# Changing a nanobody against a Knr4/Smi1-like protein

Target, a Knr4/Smi1-like domain-containing protein from Bacillota: MSKIVTWKNSNGKLLGNEIVDAEKQLNVKFPQDYIEVVSENDGGYPHPNKFKFNDKEEVFNNLISFKEDDYSNIFEVLEDVFDRIVKGVIPIAEDPFGNLICFDFRDKKVPNVIFWNHEVADKDSEKSILFICETFTELLNMLY

Starting binder, a 112-residue nanobody (VHH): EVQLVESGGGLVQAGGSLRLSCVASGILKSDSLQAWYRQPPGNERDWVATIKREPIFYADSVKGRFTVSRDNAKNTLYLQMNSLEPEDTATYYCWDRSQNIWGQGTLVTVSS

Co-folded model of the target and the binder:
């Protein structure tokens, strides 16, 4: 059973080639379930927005945007974290604490969903990555 | 090289107030994600509050008592702390995501 997620404060529907252009620049193919959500709710804030993994409660604050004029667009976020994030790990959402929820494309074309801990990444980029779940839809079904 | 410097910490009686400042010594990205953290003695660093452009987010333990504000013209992030409790005793740090820099911290001690 899918959990209903309400998206608020989004930039609305993406009308151009923003996702395709980002895929080309990042050399990845985003999963279709993610594309369907983000293309309608760019930069949106989900409600409910909490999830649990590794016996900890975390927050899905907002989707990272594909719009150039959004302060949390994917390229601004990547520029902020470029020197600490492992290649092949692509941000898709952020929490309030400065951490990221990412697709992990390392050694695979279909990514799983991971948590990137910004405090750990300063010291050990590989330990900064924790597995959350297999798919974006699975992540949304975890929200409460 | 940008540096963050916190100030305004000190000793205060329970129920009192303090205002912390975090001043940047250089140019930061406008509306960068910035946060206050605190580290109680002998414990791990805890998140306190985050400001981007909008909205501002607070830890449950400080909601209604602490207020974050920012003056971009002065490159200063503020933390107004009201109704202080002994459990608020900690070294308070500011952090800027765009530069990934932390201040040196300012100690707040709340006595009973």
């Amino acid at each position: 059973m899918s959990k209903i997620v309400t998206w608020k404060n989004s930039n609305g529907k993406l009308l151009g080639n923003e996702i395709v252009d980002a895929e080309k620049q990042l050399n990845v193919k985003f999963p279709q379930d993610y594309i369907e959500v983000v293309s309608e709710n760019d930069g949106g804030y989900p409600h409910p927005n909490k999830f649990k993994f590794n016996d900890k409660e975390e927050v899905f604050n907002n989707l990272i945007s594909f719009k150039e004029d959004d302060y949390s667009n994917i390229f601004e976020v990547l520029e902020d974290v470029f020197d600490r994030i492992v290649k092949g790990v692509i941000p898709i959402a952020e929490d309030p604490f400065g951490n990221l929820i990412c697709f992990d494309f390392r050694d695979k074309k279909v990514p799983n969903v991971i948590f990137w801990n910004h405090e750990v990444a300063d010291k050990d980029s590989e330990k900064s990555i924790l597995f959350i779940c297999e798919t974006f839809t699975e992540l949304l079904n975890m929200l409460y | 090289e940008v540096q963050l410097v916190e100030s305004g910490g000190g000793l205060v009686q329970a129920g009192g107030s303090l205002r912390l400042s975090c001043v940047a010594s250089g140019i930061l990205k406008s509306d960068s994600l910035q946060a206050w953290y605190r580290q109680p003695p002998g414990n791990e660093r805890d998140w306190v509050a985050t400001i981007k452009r909008e909205p501002i987010f607070y830890a449950d333990s400080v909601k209604g008592r602490f207020t974050v504000s920012r003056d971009n013209a002065k490159n200063t992030l503020y933390l107004q702390m009201n109704s202080l409790e002994p459990e608020d005793t900690a070294t308070y740090y500011c952090w800027d995501r765009s530069q990934n820099i932390w201040g040196q911290g300012t100690l707040v001690t709340v006595s009973s």

The target's site combines acidic residues (Glu76, Asp80, Glu94, Glu119, Asp122), a largely nonpolar stretch (Pro96, Phe97, Gly98) and the rings of Tyr45, Tyr71 and His118. The nanobody meets it with all three CDR loops and part of its framework. Numbering is sequential along each chain and follows no antibody scheme.

All structures and binding outcomes here are computed predictions rather than measurements. Each candidate is made from, and compared with, the best design so far, called the parent.

## W95Q/N100Y

Does W95Q/N100Y improve the fit to the target? No, predicted binding is far worse. In the parent's CDR3, Trp95 rests against target Gly98 and His118, while Asn100 touches target Arg84 and hydrogen bonds to Asp122. The candidate cannot be placed reliably on the target, and either change could be responsible.

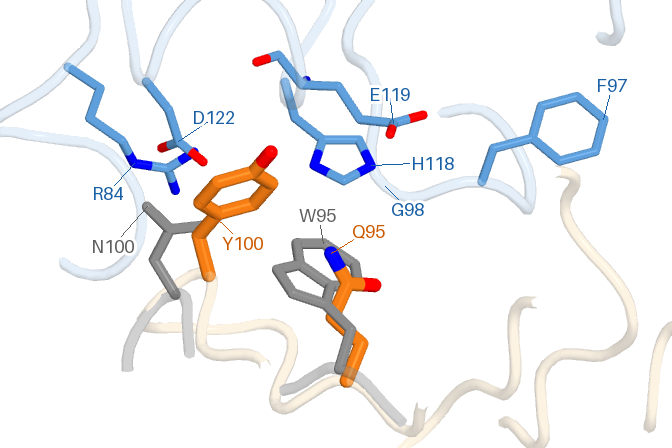
W95Q/N100Y laid onto the parent's pose near target Arg84, Gly98, His118 and Asp122, with old side chains gray, new ones orange and target residues blue. These views use one predicted model apiece and draw its polar contacts as dashes; the description keeps to bonds found in a majority of the models.

## F57K/R97S

Would F57K/R97S strengthen the binder's grip? No, the modelled grip is much weaker. The changes remove binder Phe57, a CDR2 ring lying against target Asn61 and Pro96, and binder Arg97, which forms salt bridges from CDR3 to target Asp80 and Glu94. No dependable complex emerges, and this pair alone cannot separate the two losses.

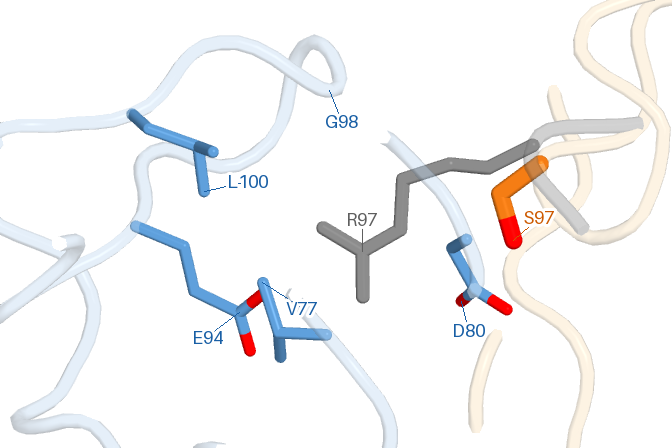
R97S laid onto the parent's pose near target Asp80 and Glu94.

## K52N/F57L

Would ordering K52N/F57L give me a better binder? No, it is predicted to be about equivalent, so the parent stays. In CDR2, Asn52 keeps the hydrogen bond to target Ser72 but loses lysine's salt bridge to Glu94. Binder Leu57 still touches target Pro96 but no longer Asn61. Binder Arg53 gives up packing against target Tyr71 and gains bonds to Asp70 and the Gly43 backbone, which may offset the losses.

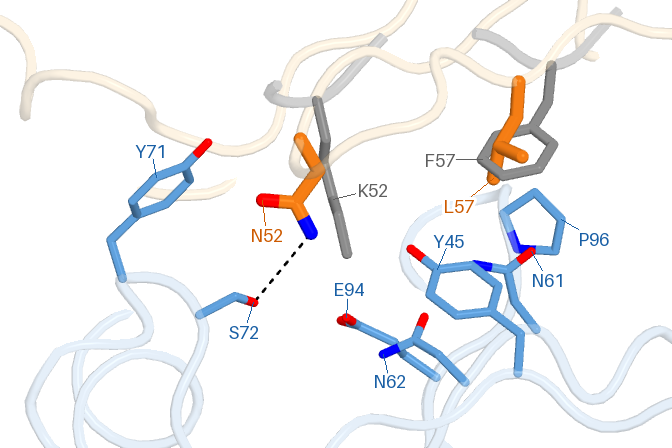
K52N/F57L beside target Asn61, Ser72, Glu94 and Pro96.

## N100K

Does N100K improve complementarity at the interface? No, computed binding worsens sharply. Binder Asn100 sits against target Arg84 and hydrogen bonds to Asp122, whereas the lysine candidate has no reliable placement. Although lysine could in principle pair with the aspartate, it may be too long for this spot or be repelled by the arginine.

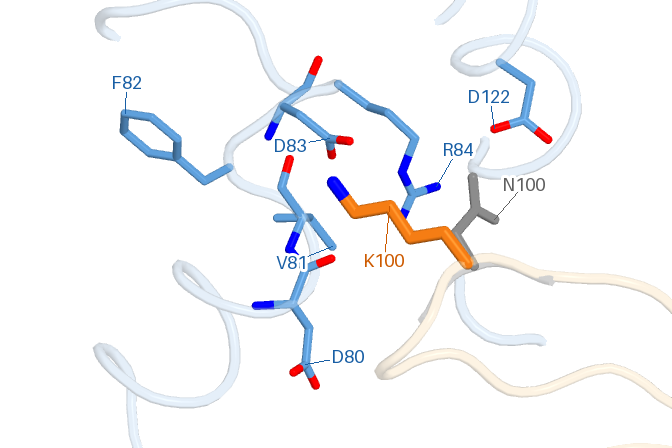
N100K laid onto the parent's pose near target Arg84 and Asp122.

## E54D

Would E54D tighten the hold on the target? No, predicted binding stays roughly where it was, and the change is not kept. Glu54 in CDR2 only grazes target Tyr45, and the shorter aspartate makes no lasting contact. There seems to be little here to lose.

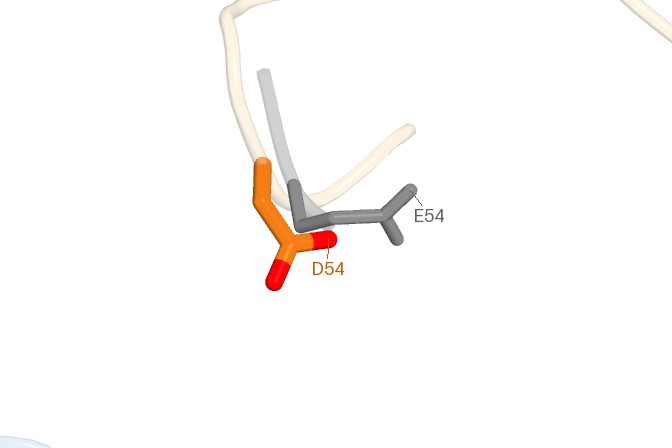
E54D, with no target residue close enough to be drawn.

## L33F

Would L33F give me a better binder than I have now? Yes, it is predicted to be far better, and it becomes the parent. Leu33 in CDR1 has no consistent contact with the target, but phenylalanine lies against target Pro96, Phe97 and Gly98. The larger, flat side chain probably covers nonpolar surface that leucine cannot reach.

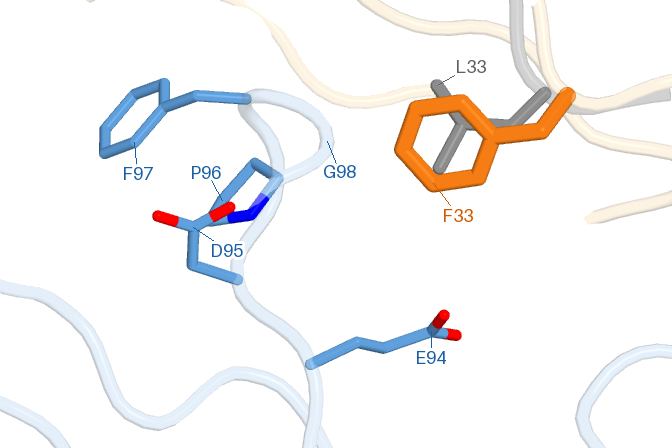
L33F beside target Pro96, Phe97 and Gly98.

## D31N

Does D31N make the surfaces more complementary? No, modelled binding is essentially unchanged, and the parent keeps Asp31. Both versions of this CDR1 residue lean on target Tyr71, and asparagine adds a hydrogen bond to it. Such a bond may bring little because it replaces bonds that both partners could make with water.

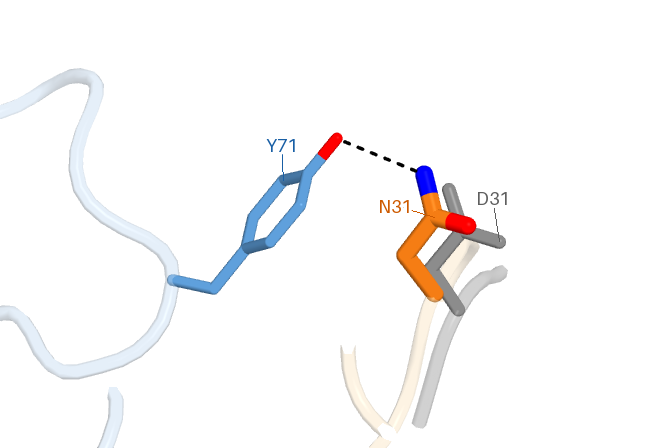
D31N beside target Tyr71.

## F33M

Would F33M strengthen how the binder grips the target? No, it weakens the predicted grip. Binder Phe33 spans target Pro96, Phe97 and Gly98, while methionine retains only Gly98. Being hydrophobic is apparently not enough, as a flexible chain covers this stretch less fully than the ring does.

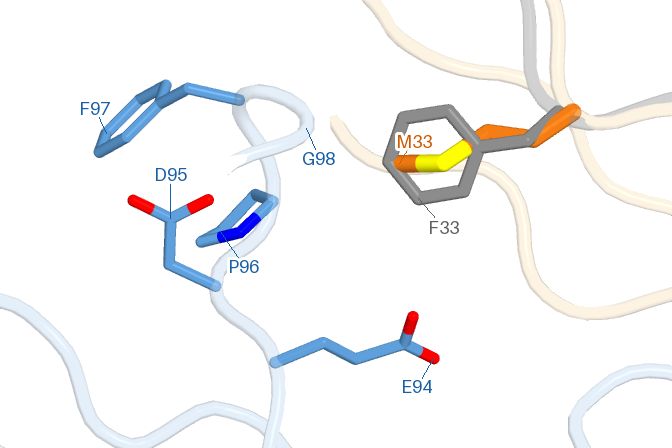
F33M near target Pro96, Phe97 and Gly98.

## F33Y

Would F33Y be a better binder to order? No, it is expected to bind worse, so Phe33 stays. Tyrosine hydrogen bonds to the target backbone at Asp95, Pro96 and Gly98, but of phenylalanine's packing it keeps only Gly98. Binder Lys29 also loses its salt bridges to target Glu76 and Asp80, and binder Asp31 leaves target Tyr71. Accommodating the hydroxyl may shift CDR1, costing more than the new bonds return.

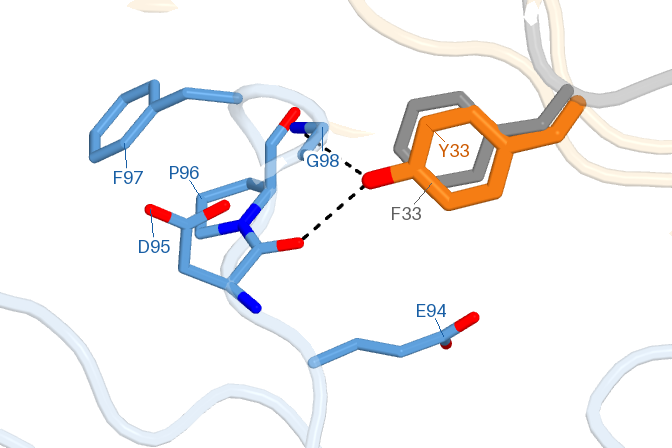
F33Y near target Asp95, Pro96, Phe97 and Gly98.

## R97S

Does R97S on its own improve the fit? No, predicted binding falls steeply. Binder Arg97 lies against target Asp80 and pairs with the charges of both Asp80 and Glu94. With short, neutral serine, no trustworthy arrangement is found. That charge pairing looks like an anchor, and its loss could be enough to explain the earlier F57K/R97S result.

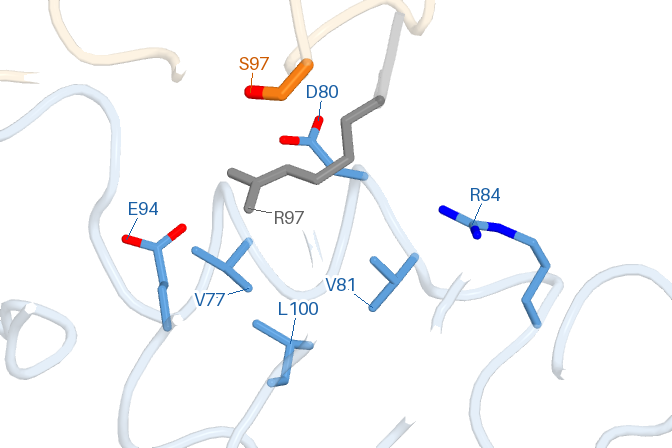
R97S near target Val77, Asp80 and Glu94.

## K52L/N100Q

Would K52L/N100Q firm up the grip? No, the computed grip is far weaker, and the binder's placement becomes uncertain. Leucine cannot reproduce the polar bonds from binder Lys52 to target Ser72 and Glu94. Glutamine extends the amide of binder Asn100, perhaps spoiling its fit with target Arg84 and Asp122. Neither change is tested alone, so the cause remains open.

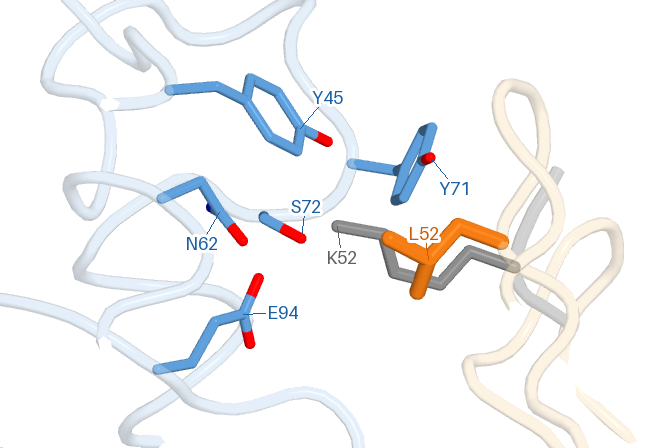
K52L near target Tyr71, Ser72 and Glu94.

## K52R

Would ordering K52R get me a better binder? Yes, predicted binding is better, and this candidate is the new parent. Binder Arg52 keeps the salt bridge to target Glu94 and trades lysine's hydrogen bond to Ser72 for packing against Tyr71 and Ser72. Its broad, flat tip plausibly offers more surface with the same charge. The gain comes even though binder Phe33 loses touch with target Pro96, and binder Pro55 with target Tyr45.

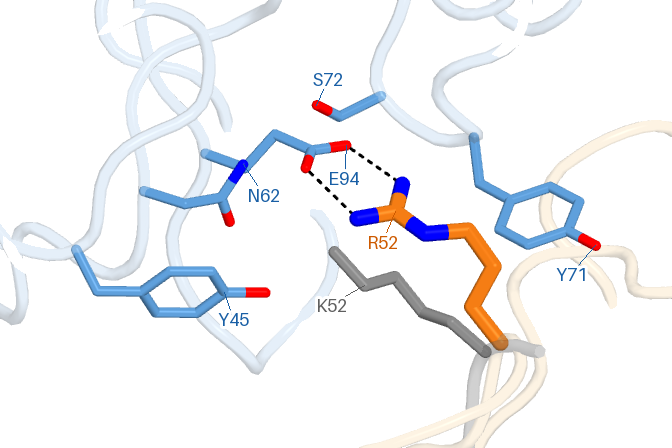
K52R beside target Tyr71, Ser72 and Glu94.

## R53G/F57Y

Does R53G/F57Y improve complementarity with the target? Yes, modelled binding improves, and both CDR2 changes are carried forward. The parent's Phe57 touches only target Asn61, whereas tyrosine rests against Tyr45, Asn61 and Pro96 and hydrogen bonds to Tyr45 and Asn61.

Binder Gly53 merely brushes target Tyr71, giving up arginine's hydrogen bond and packing there. However, binder Arg52 now bonds to that tyrosine's backbone, and binder Pro55 settles against the same residue. Glycine may let the loop adjust, but the credit belongs to the pair.

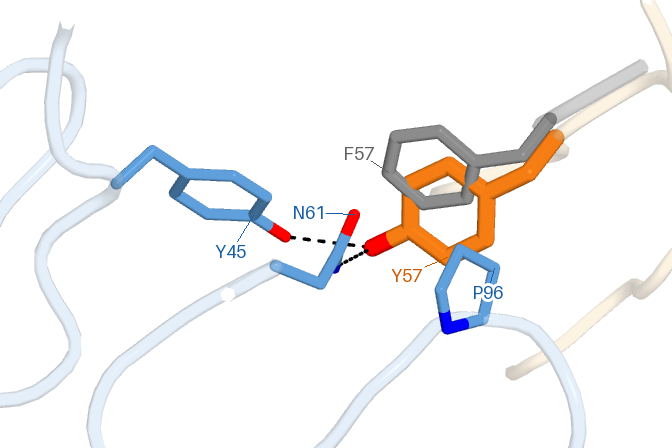
F57Y beside target Tyr45, Asn61 and Pro96.

## Y57G

Would Y57G strengthen the binder's hold? No, the predicted hold weakens. Glycine keeps none of binder Tyr57's contacts with target Tyr45, Asn61 and Pro96, and the newly gained links from binder Arg52 and Pro55 to target Tyr71 also go. A hydrogen bond from binder Asp31 to target Tyr71 and renewed contact between binder Phe33 and target Pro96 do not compensate. The side chain at 57 probably both grips the target and steadies CDR2.

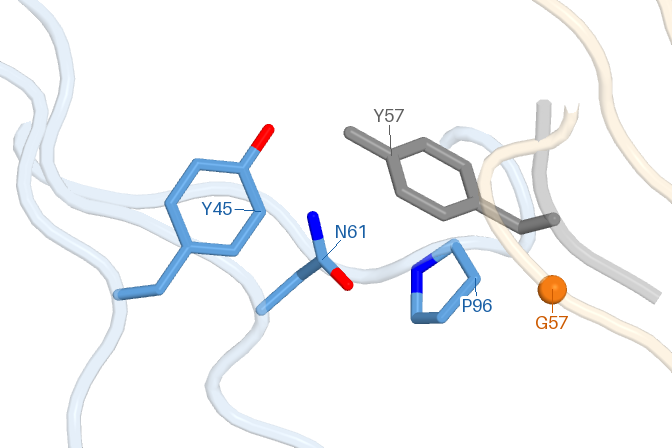
Y57G near target Tyr45, Asn61 and Pro96.

## W95Y

Would W95Y give me a better binder than the parent? No, it is predicted to be far worse. Binder Trp95 covers target Gly98 and His118. Tyrosine stays against His118 and adds a hydrogen bond to it, but loses Gly98. The breadth of tryptophan's double ring may matter, though the contacts alone hardly explain so large a drop.

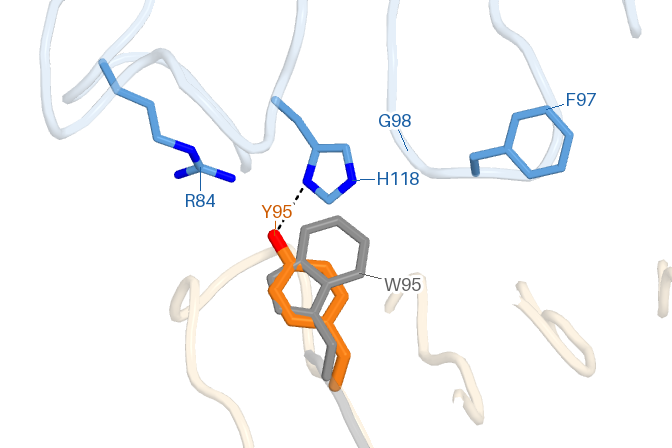
W95Y beside target Gly98 and His118.

## T50Y/S98Y

Does T50Y/S98Y make for a closer fit? No, computed binding is much worse, with no convincing bound arrangement. In the parent, Thr50 in CDR2 hydrogen bonds to the backbone of target Pro96, and Ser98 in CDR3 just reaches target Asp80. A bulky ring at either position could crowd the interface, but their effects cannot be told apart.

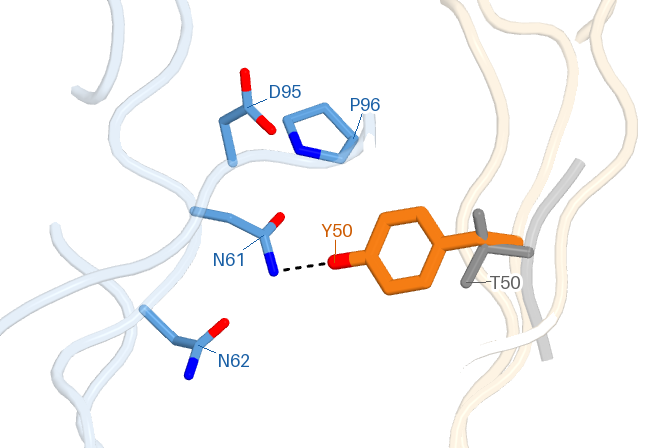
T50Y near target Asn61, Asn62, Asp95 and Pro96.

## S98A

Would S98A strengthen the grip? No, predicted binding stays about level, and the parent is retained. Alanine sits against target Asp80, which binder Ser98 only skims. The serine hydroxyl appears dispensable, and the added contact brings no clear benefit.

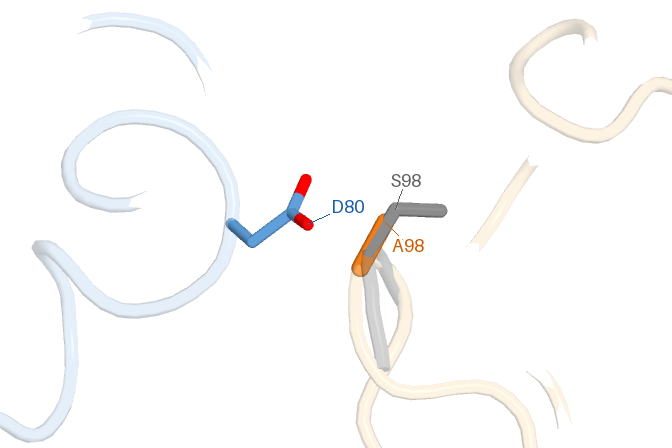
S98A beside target Asp80.

## W95E

Would ordering W95E give me a better binder? No, it is expected to bind far worse. Binder Trp95's broad contact with target Gly98 and His118 gives way to a complex that cannot be modelled with confidence. Negative charge may be unwelcome at this acidic site, but neutral tyrosine also fares badly, so losing tryptophan's shape is the likelier common cause.

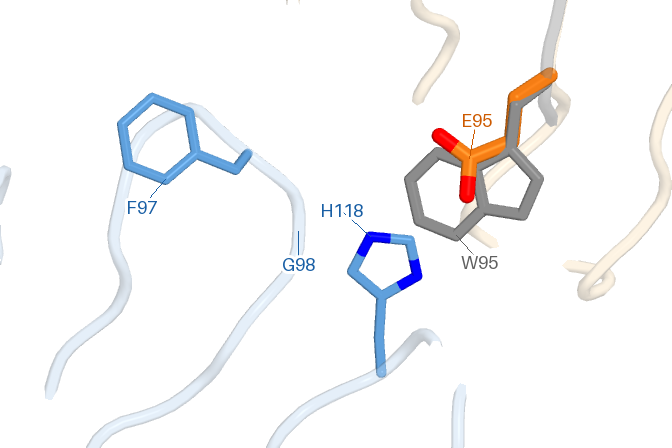
W95E laid onto the parent's pose near target Phe97, Gly98 and His118.

## The resulting design

The best design overall carries L33F/K52R/R53G/F57Y. It is predicted to bind far better than the starting nanobody, and its interface is modelled with confidence.

Its sequence: EVQLVESGGGLVQAGGSLRLSCVASGILKSDSFQAWYRQPPGNERDWVATIRGEPIYYADSVKGRFTVSRDNAKNTLYLQMNSLEPEDTATYYCWDRSQNIWGQGTLVTVSS

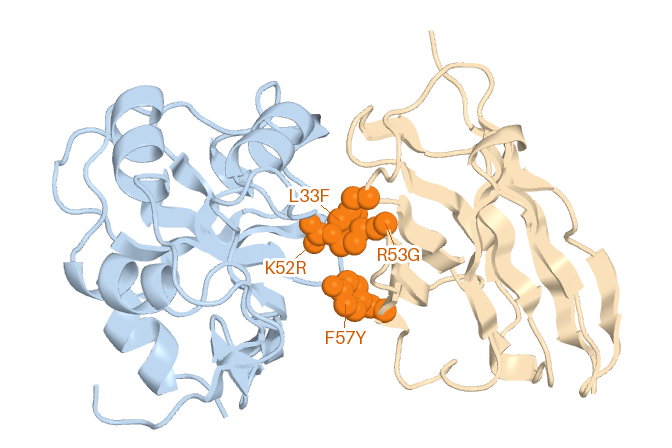
The whole final complex, with the target pale blue, the binder pale orange and the side chains that differ from the start as orange spheres.

## What this target wants from a binder

The predictions favor particular aromatic side chains around target Phe97, Gly98 and His118: phenylalanine at binder position 33 and tryptophan at 95. At binder position 57 they favor tyrosine, which reaches target Tyr45, Asn61 and Pro96, although its advantage over phenylalanine is seen only together with Gly53.

Facing the target's acids, they favor arginine at binder position 97, opposite Asp80 and Glu94, and arginine over lysine at 52, also opposite Glu94. Positive charge does not help everywhere: binder position 100, beside target Arg84 and Asp122, does far better with asparagine than with lysine. Binder Lys29, Tyr37, Trp47, Pro55 and Trp102 also make contacts but are never varied, and Thr50 is never varied alone, so their preferences remain open.

The changes to avoid, by these predictions, are replacing binder Trp95 with something smaller, swapping Arg97 for a short neutral residue, stripping the side chain from 57, and making 33 more flexible or more polar. Conservative changes at binder positions 31, 54 and 98 make little difference. An extra hydrogen bond is no guarantee of progress: at 33 and 95, candidates that gain hydrogen bonds while losing packing are predicted to bind worse.